The binder covers a mostly helical surface of a Legionella HPt domain-containing protein, where hydrophobic side chains lie among charged ones and a loop borders the helices. It is an antibody Fv, with its heavy chain (HC) and light chain (LC) each numbered sequentially. All structures here are modelled, and all binding effects are computed from them rather than measured.

Target: MTNSSTPNPSKNAQIFVPEEDLPANEEDLFKLSSFLILDTSEAIKFTLTEDMLAETLTLMLDSLSDEVTKMKQFHAQGDWEKTQAMAHKIKGGCVYVGTIRMKMACQYFERYWKAGHTDLLEKLYQQVLDTIEESIILIEKWRNNKQNS

Starting design and first lead: VH: DVQLQESGPSLVKPSQTLSLTCSVTGDSIKNQLWSWIRKFPGNRLEYMGFVLNEDITDYNPSLKSRISITRDTSKNQYYLDLNSVTTEDTATYYCANSVKQYWGQGTLVTVSA VL: DIVLTQSPATLSVTPGNSVSLSCRASQSIHFFLHWYQQKSHESPRLLIKYINSLESGIPSRFSGSGSGTDFTLSINSVETEDFGMYFCQQSLLVKFTFGGGTKLEIK

Modelled complex:
Amino acid sequence: MTNSSTPNPSKNAQIFVPEEDLPANEEDLFKLSSFLILDTSEAIKFTLTEDMLAETLTLMLDSLSDEVTKMKQFHAQGDWEKTQAMAHKIKGGCVYVGTIRMKMACQYFERYWKAGHTDLLEKLYQQVLDTIEESIILIEKWRNNKQNS
Amino acid sequence: DVQLQESGPSLVKPSQTLSLTCSVTGDSIKNQLWSWIRKFPGNRLEYMGFVLNEDITDYNPSLKSRISITRDTSKNQYYLDLNSVTTEDTATYYCANSVKQYWGQGTLVTVSA
Amino acid sequence: DIVLTQSPATLSVTPGNSVSLSCRASQSIHFFLHWYQQKSHESPRLLIKYINSLESGIPSRFSGSGSGTDFTLSINSVETEDFGMYFCQQSLLVKFTFGGGTKLEIK
Repeated sequence: MTNSSTPNPSKNAQIFVPEEDLPANEEDLFKLSSFLILDTSEAIKFTLTEDMLAETLTLMLDSLSDEVTKMKQFHAQGDWEKTQAMAHKIKGGCVYVGTIRMKMACQYFERYWKAGHTDLLEKLYQQVLDTIEESIILIEKWRNNKQNS
Repeated sequence: DVQLQESGPSLVKPSQTLSLTCSVTGDSIKNQLWSWIRKFPGNRLEYMGFVLNEDITDYNPSLKSRISITRDTSKNQYYLDLNSVTTEDTATYYCANSVKQYWGQGTLVTVSA
Repeated sequence: DIVLTQSPATLSVTPGNSVSLSCRASQSIHFFLHWYQQKSHESPRLLIKYINSLESGIPSRFSGSGSGTDFTLSINSVETEDFGMYFCQQSLLVKFTFGGGTKLEIK
């Protein structure tokens, strides 16, 4: 349960992986507005073109419904380990497409569970769902503007 | 706690511009989706649009030629401007963060000669 | 455009009985379906997010179910405070869409 809950290594290695660690204050777990919902400028550095980004985002959206469905099923079963494992999988899909806020929401949920904490798991899970919603809204708006221009 | 409060006129004449302000306390409005929603006398709810920032806004197509949603982060406020109103624009107007589910109390605006 | 069709338009119920309210989407909205309650002279109140996630402070007699295009709000053992308007809302496509509402009233 607490195999990744040793804050000393994370604190001591802060300069190497700061965005993957938990914030120092628990209240900061829910201050995601400092992260962009969708950063297409950064994502295009990986996909090289807007057309390739649009296609990659379409593929992510197509898979995301099934992933969230499974995550909600595990959540309904009370299985936090499998719930956060789905969030980890969703996070993996965010790495190259600019959905920064969703990535951070998934990361905070996963790391909080791996640290052995339980009190905020439900709120962190709902935050993951909220950031998925925000991300889809912005992705659809970006794609629609691109098609109409 | 986050609170939203609408302010502006309760009566607007046809052909004028309806201008409303939403004041947000308890959180910064930066990098969040801030919406306007209205409820008509027949209890129908209509999404009007959102603002994220100066470059990213969304408007209901039925309103898009008449609507503008803007913000002022220094005042932590965002605004609705609806041009060329008619009596069909009479409604209760709500500001909201639809994703996080913060809603204002609503303000009734009547459009009448 | 996505159309959300709620049925019935009005549902009369005796307190203590259970009811189900329907919302049907004109195309799949996956899990992006939310339920609101609105009582007279009040702002809409979120009951359920993402089909079946009950909001904090909402009584457990409320539940949601469904998938894709067909969604149901269930109220087990209706109480007098539950009477009012109920709306479904989708957030999948950029244009947020509300259903036309179901009025829950005392029989």

## Mutant 1: LC V94I

Q: LC Val94, in CDR-L3, rests against target Glu140 and Lys141. Does V94I favour or disfavour binding?

A: Neither, by prediction, so valine stays. Isoleucine touches Lys141 but not Glu140; slightly more hydrocarbon apparently adds little beside these charged residues.

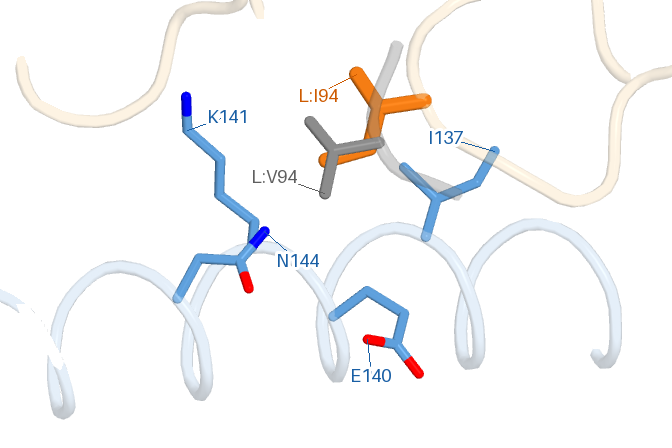
LC V94I near target Glu140 and Lys141, with the old side chain gray, the new one orange and target residues blue. Throughout, dashed lines are the polar contacts of just the one model drawn; a bond that most other predictions lack is treated as absent in the text.

## Mutant 2: LC Y50N

Q: LC Tyr50, in CDR-L2, lies against target Leu129 and Glu133 and hydrogen-bonds with Lys72, Leu129, Asp130 and Glu133. Does Y50N make a weaker binder?

A: Yes, predicted binding is weaker. Only the backbone bond to Lys72 survives, and LC His34 loses its bond to Glu133. Asparagine is probably too short to replace the ring and hydroxyl.

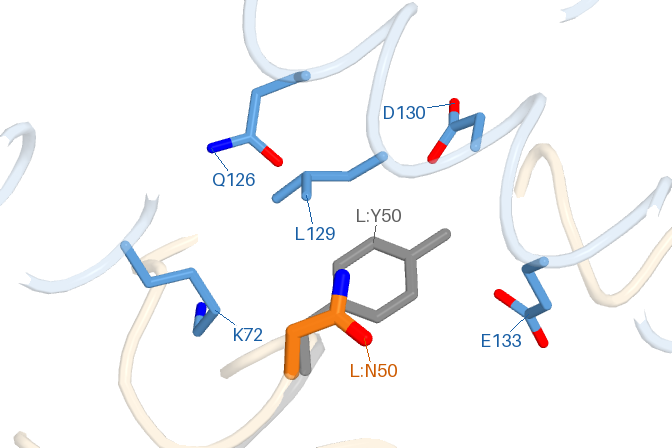
LC Y50N with target Lys72, Leu129, Asp130 and Glu133.

## Mutant 3: LC N52G

Q: LC Asn52, also in CDR-L2, hydrogen-bonds to target Lys72. Does N52G lose affinity?

A: Yes, much predicted affinity is lost, and the complex cannot be modelled reliably. Glycine removes the amide that meets the lysine and may also loosen the loop.

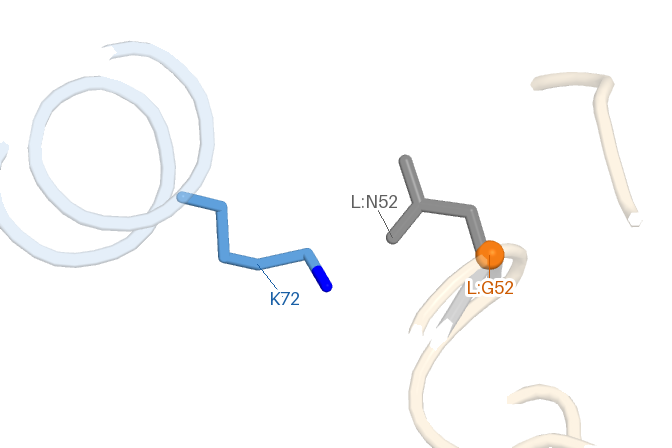
LC N52G beside target Lys72.

## Mutant 4: LC Y50S

Q: LC Tyr50 links target Lys72 with the Leu129–Glu133 stretch. Does Y50S affect binding?

A: It seems to: modelled binding weakens sharply. Serine touches only Lys72, and a new salt bridge from LC Lys49 to target Glu133 does not compensate. A hydroxyl evidently needs the ring's reach.

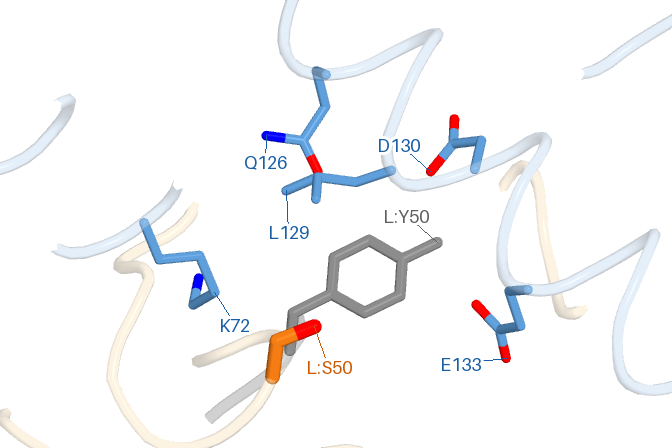
LC Y50S with target Lys72, Leu129, Asp130 and Glu133.

## Mutant 5: HC V99E

Q: HC Val99, in CDR-H3, sits against target Asp130 and Glu134. Does V99E bind more tightly than the current lead?

A: No, it is predicted to bind far less tightly, with no dependable placement. The added carboxylate is probably repelled by these acidic neighbours.

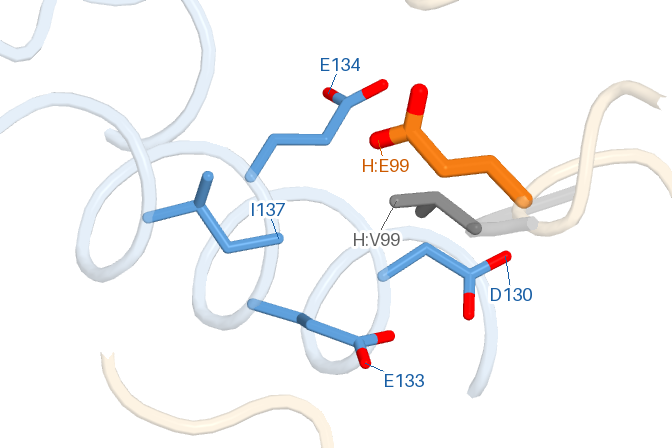
HC V99E laid onto the earlier design's pose, near target Asp130, Glu133 and Glu134.

## Mutant 6: HC L33I

Q: HC Leu33, in CDR-H1, contacts target Ile137 and Leu138. Would L33I lose grip?

A: No, its computed grip is about the same, and leucine stays. Isoleucine keeps both contacts, consistent with its similar size and hydrophobicity.

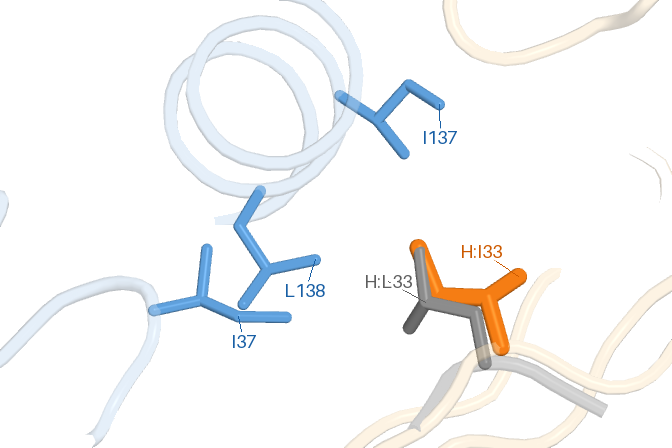
HC L33I with target Ile37, Ile137 and Leu138.

## Mutant 7: HC L33K

Q: HC Leu33 covers the hydrophobic target pair Ile137 and Leu138. Does L33K favour or disfavour binding?

A: It strongly disfavours predicted binding, leaving the arrangement uncertain. Burying a charge against these side chains is probably costly.

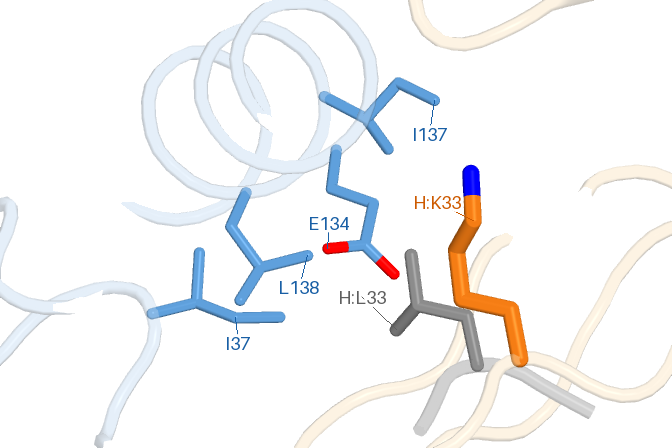
HC L33K near target Glu134, Ile137 and Leu138.

## Mutant 8: LC N52S

Q: The LC Asn52 amide hydrogen-bonds to target Lys72. Is N52S a weaker binder?

A: Yes, it is expected to be weaker, though the drop is smaller than with glycine. Serine only grazes Lys72, suggesting that this position needs length as well as polarity.

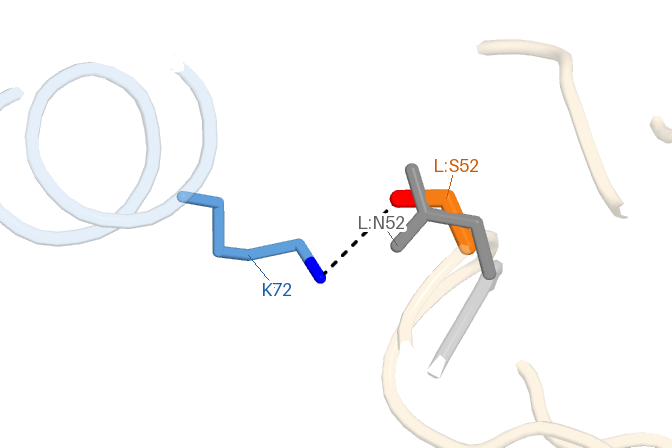
LC N52S beside target Lys72.

## Mutant 9: LC Y50V

Q: LC Tyr50 offers both a ring and a hydroxyl around target Leu129, Asp130 and Glu133. Does Y50V lose affinity?

A: Yes, predicted affinity falls steeply, and no reliable bound structure emerges. Smaller residues, polar or hydrophobic, seem unable to span this site, so tyrosine stays.

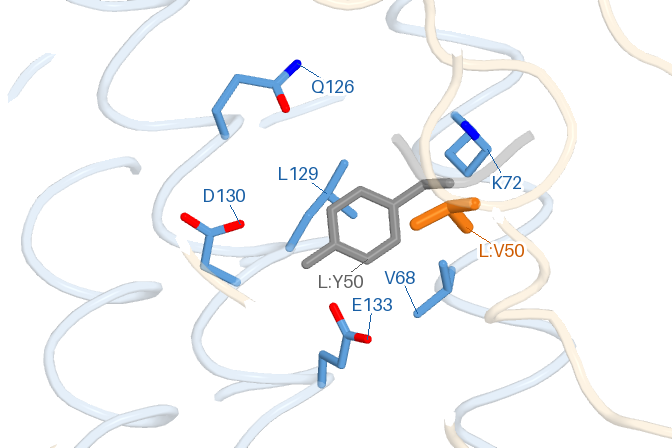
LC Y50V with target Lys72, Leu129, Asp130 and Glu133.

## Mutant 10: HC L33V

Q: HC Leu33 reaches target Ile137 and Leu138. Does L33V affect binding?

A: It seems to: computed binding weakens greatly, and the docking becomes doubtful. Since isoleucine is tolerated, valine's shorter reach is a likelier cause than its branching.

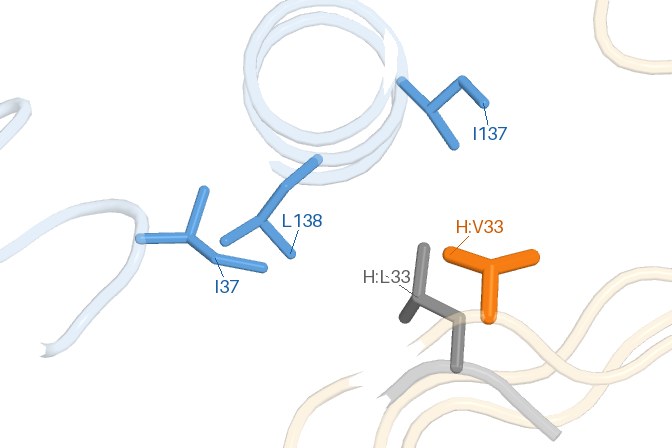
HC L33V with target Ile37, Ile137 and Leu138.

## Mutant 11: HC L52Y

Q: HC Leu52, in CDR-H2, leans on target Leu138. Does L52Y bind more tightly than the current lead?

A: Yes, it is predicted to bind more tightly and becomes the current lead. Tyrosine keeps Leu138 and also reaches target Ile37, plausibly because its ring spans helix and loop. HC Leu33 trades Leu138 for Glu134, and the HC Asp55 backbone gains a hydrogen bond to target Asn145.

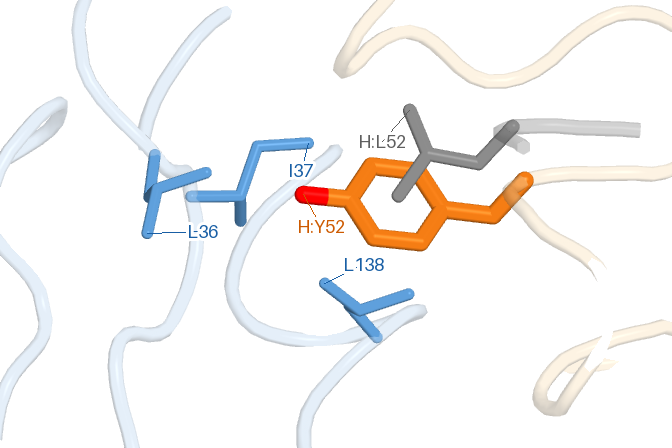
HC L52Y with target Leu36, Ile37 and Leu138.

## Mutant 12: HC Y52I

Q: HC Tyr52 now touches target Ile37 and Leu138. Would Y52I lose grip?

A: Yes, its predicted grip loosens greatly, and no trustworthy complex results. Like leucine, isoleucine probably lacks the ring's span, and its branching near the backbone may fit poorly.

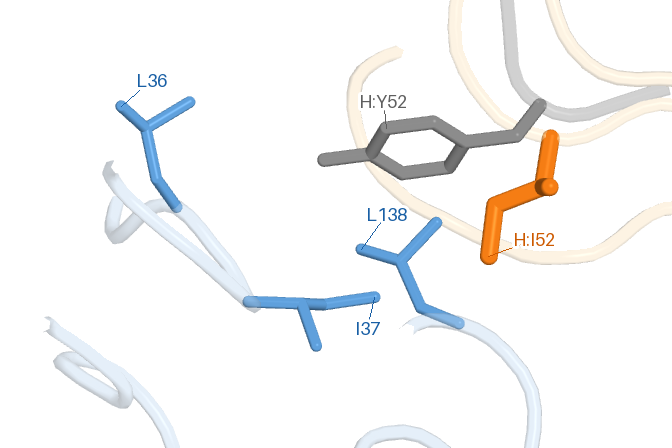
HC Y52I with target Leu36, Ile37 and Leu138.

## Mutant 13: HC N31G

Q: HC Asn31, in CDR-H1, hydrogen-bonds to the backbone of target Ser33 and, through its own backbone, to Arg101. Does N31G favour or disfavour binding?

A: It does neither in the prediction, and asparagine stays. The Ser33 bond goes, the Arg101 bond remains, and contacts elsewhere are both gained and lost. The side chain appears dispensable.

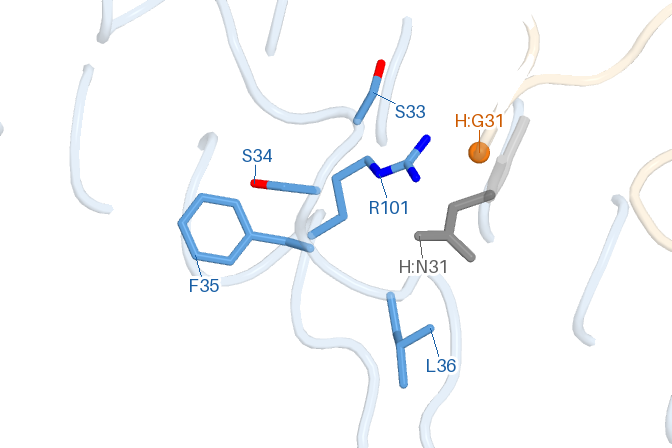
HC N31G near target Ser33, Leu36 and Arg101.

## Mutant 14: HC F50I

Q: HC Phe50, in CDR-H2, presses against target Ile137. Does F50I make a weaker binder?

A: Yes, modelled binding is weaker. Isoleucine leaves Ile137 and just brushes Lys141. HC Ile56 and Thr57 lose target Lys141, and HC Asp55 loses Asn145, despite new contacts elsewhere with Ile37 and Lys141. The ring probably both covers Ile137 and positions its own loop.

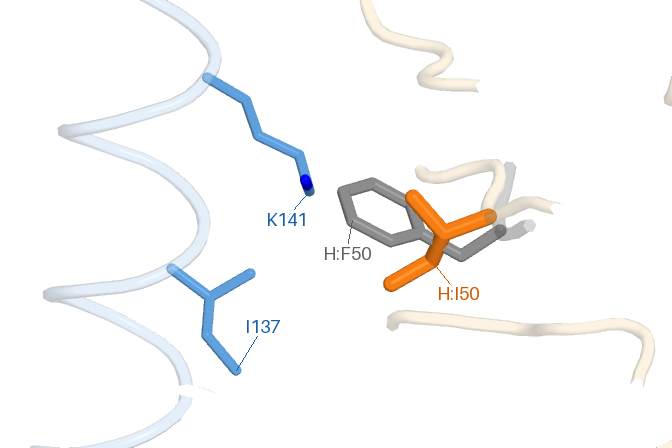
HC F50I with target Ile137 and Lys141.

## Mutant 15: LC V94H

Q: LC Val94 lies alongside target Glu140 and Lys141. Does V94H lose affinity?

A: No, it gains predicted affinity and becomes the current lead. Histidine makes only a glancing contact with target Asn144. A polar ring may suit these surroundings, but the contacts do not explain the gain.

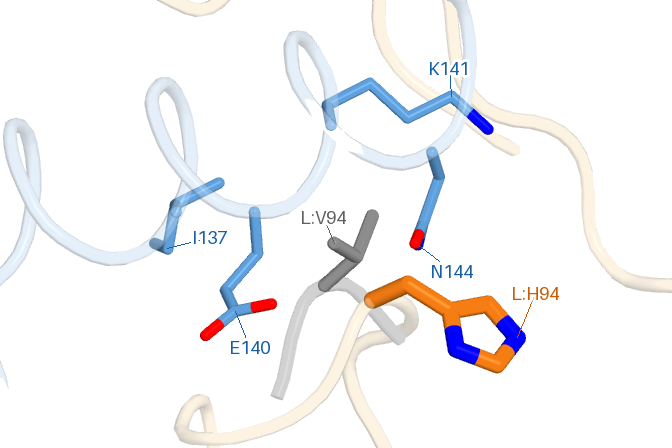
LC V94H near target Glu140, Lys141 and Asn144.

## Mutant 16: HC D58K

Q: HC Asp58, in CDR-H2, forms a salt bridge with target Lys141. Does D58K affect binding?

A: It seems to: predicted binding weakens drastically, with no convincing placement. Reversing the charge likely turns attraction into repulsion.

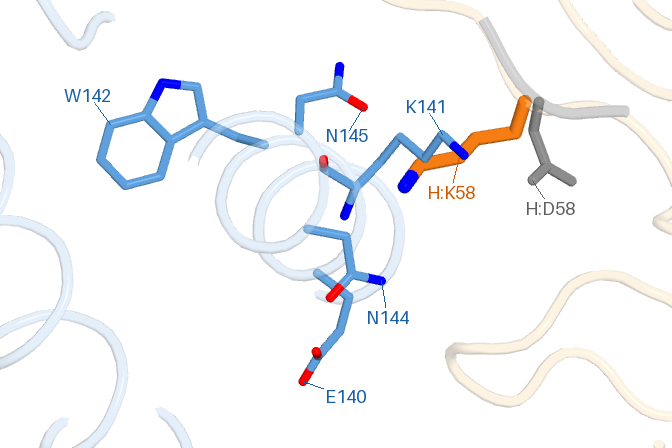
HC D58K laid onto the earlier design's pose, near target Glu140, Lys141 and Asn144.

## Mutant 17: HC F50Y/D55E/K100R and LC L92A

Q: HC Phe50 contacts target Ile137, the HC Asp55 backbone bonds to Asn145, and HC Lys100 sits near the like-charged Arg101. LC Leu92 skims target Ile136. Do HC F50Y/D55E/K100R and LC L92A together bind more tightly than the current lead?

A: Yes, more tightly by prediction, and all are kept. HC Tyr50 and Glu55 preserve the old contacts, HC Arg100 remains near target Arg101, and LC Ala92 has no consistent contact. LC Ser91 now meets target Ile137, while the LC Leu93 and His94 backbones hydrogen-bond to Glu140. CDR-L3 may settle closer, but no single edit can be credited.

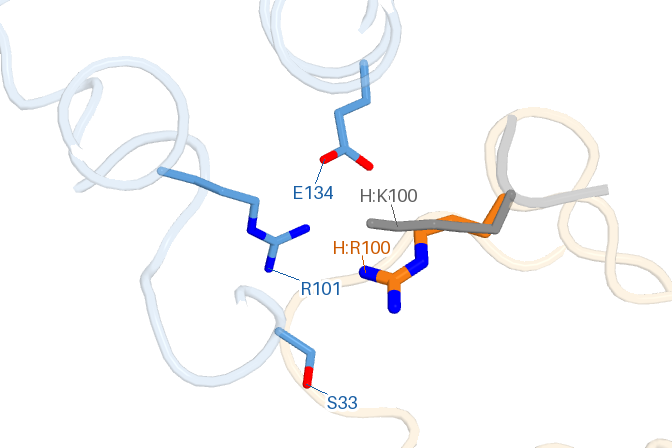
HC K100R with target Ser33, Arg101 and Glu134.

## What the target wants

Mutant 17 is the best design overall, carrying HC F50Y/L52Y/D55E/K100R and LC L92A/V94H. Its interface is modelled with confidence, and its predicted binding is far better than the starting design's.

Final design: VH: DVQLQESGPSLVKPSQTLSLTCSVTGDSIKNQLWSWIRKFPGNRLEYMGYVYNEEITDYNPSLKSRISITRDTSKNQYYLDLNSVTTEDTATYYCANSVRQYWGQGTLVTVSA VL: DIVLTQSPATLSVTPGNSVSLSCRASQSIHFFLHWYQQKSHESPRLLIKYINSLESGIPSRFSGSGSGTDFTLSINSVETEDFGMYFCQQSALHKFTFGGGTKLEIK

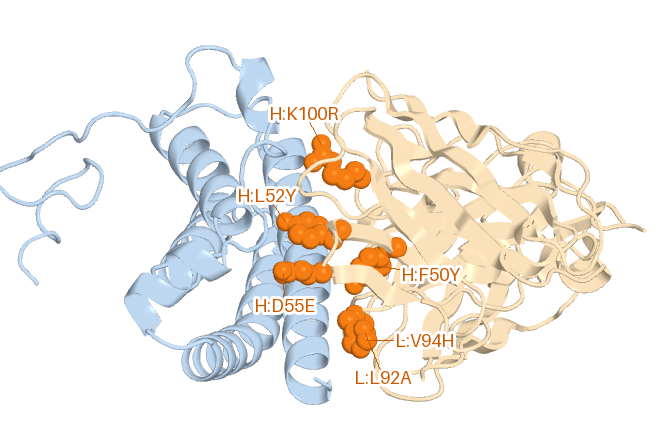
The final complex, with the target pale blue, the binder pale orange and side chains that differ from the start as orange spheres.

Over target Ile37, Ile137 and Leu138, the predictions favour substantial hydrophobic cover: leucine or isoleucine at HC 33, an aromatic ring at HC 50 and tyrosine at HC 52. Around it, they favour LC Tyr50 spanning target Leu129, Asp130 and Glu133, LC Asn52 reaching Lys72, and HC Asp58 pairing with Lys141. Histidine is preferred at LC 94, for unclear reasons, while HC 31 tolerates glycine.

The predictions argue against shortening LC 50, LC 52 or HC 33, replacing the HC 50 or HC 52 ring with isoleucine, and putting lysine at HC 33. They also disfavour an acid at HC 99, beside target Asp130 and Glu134, and a positive charge at HC 58, facing target Lys141.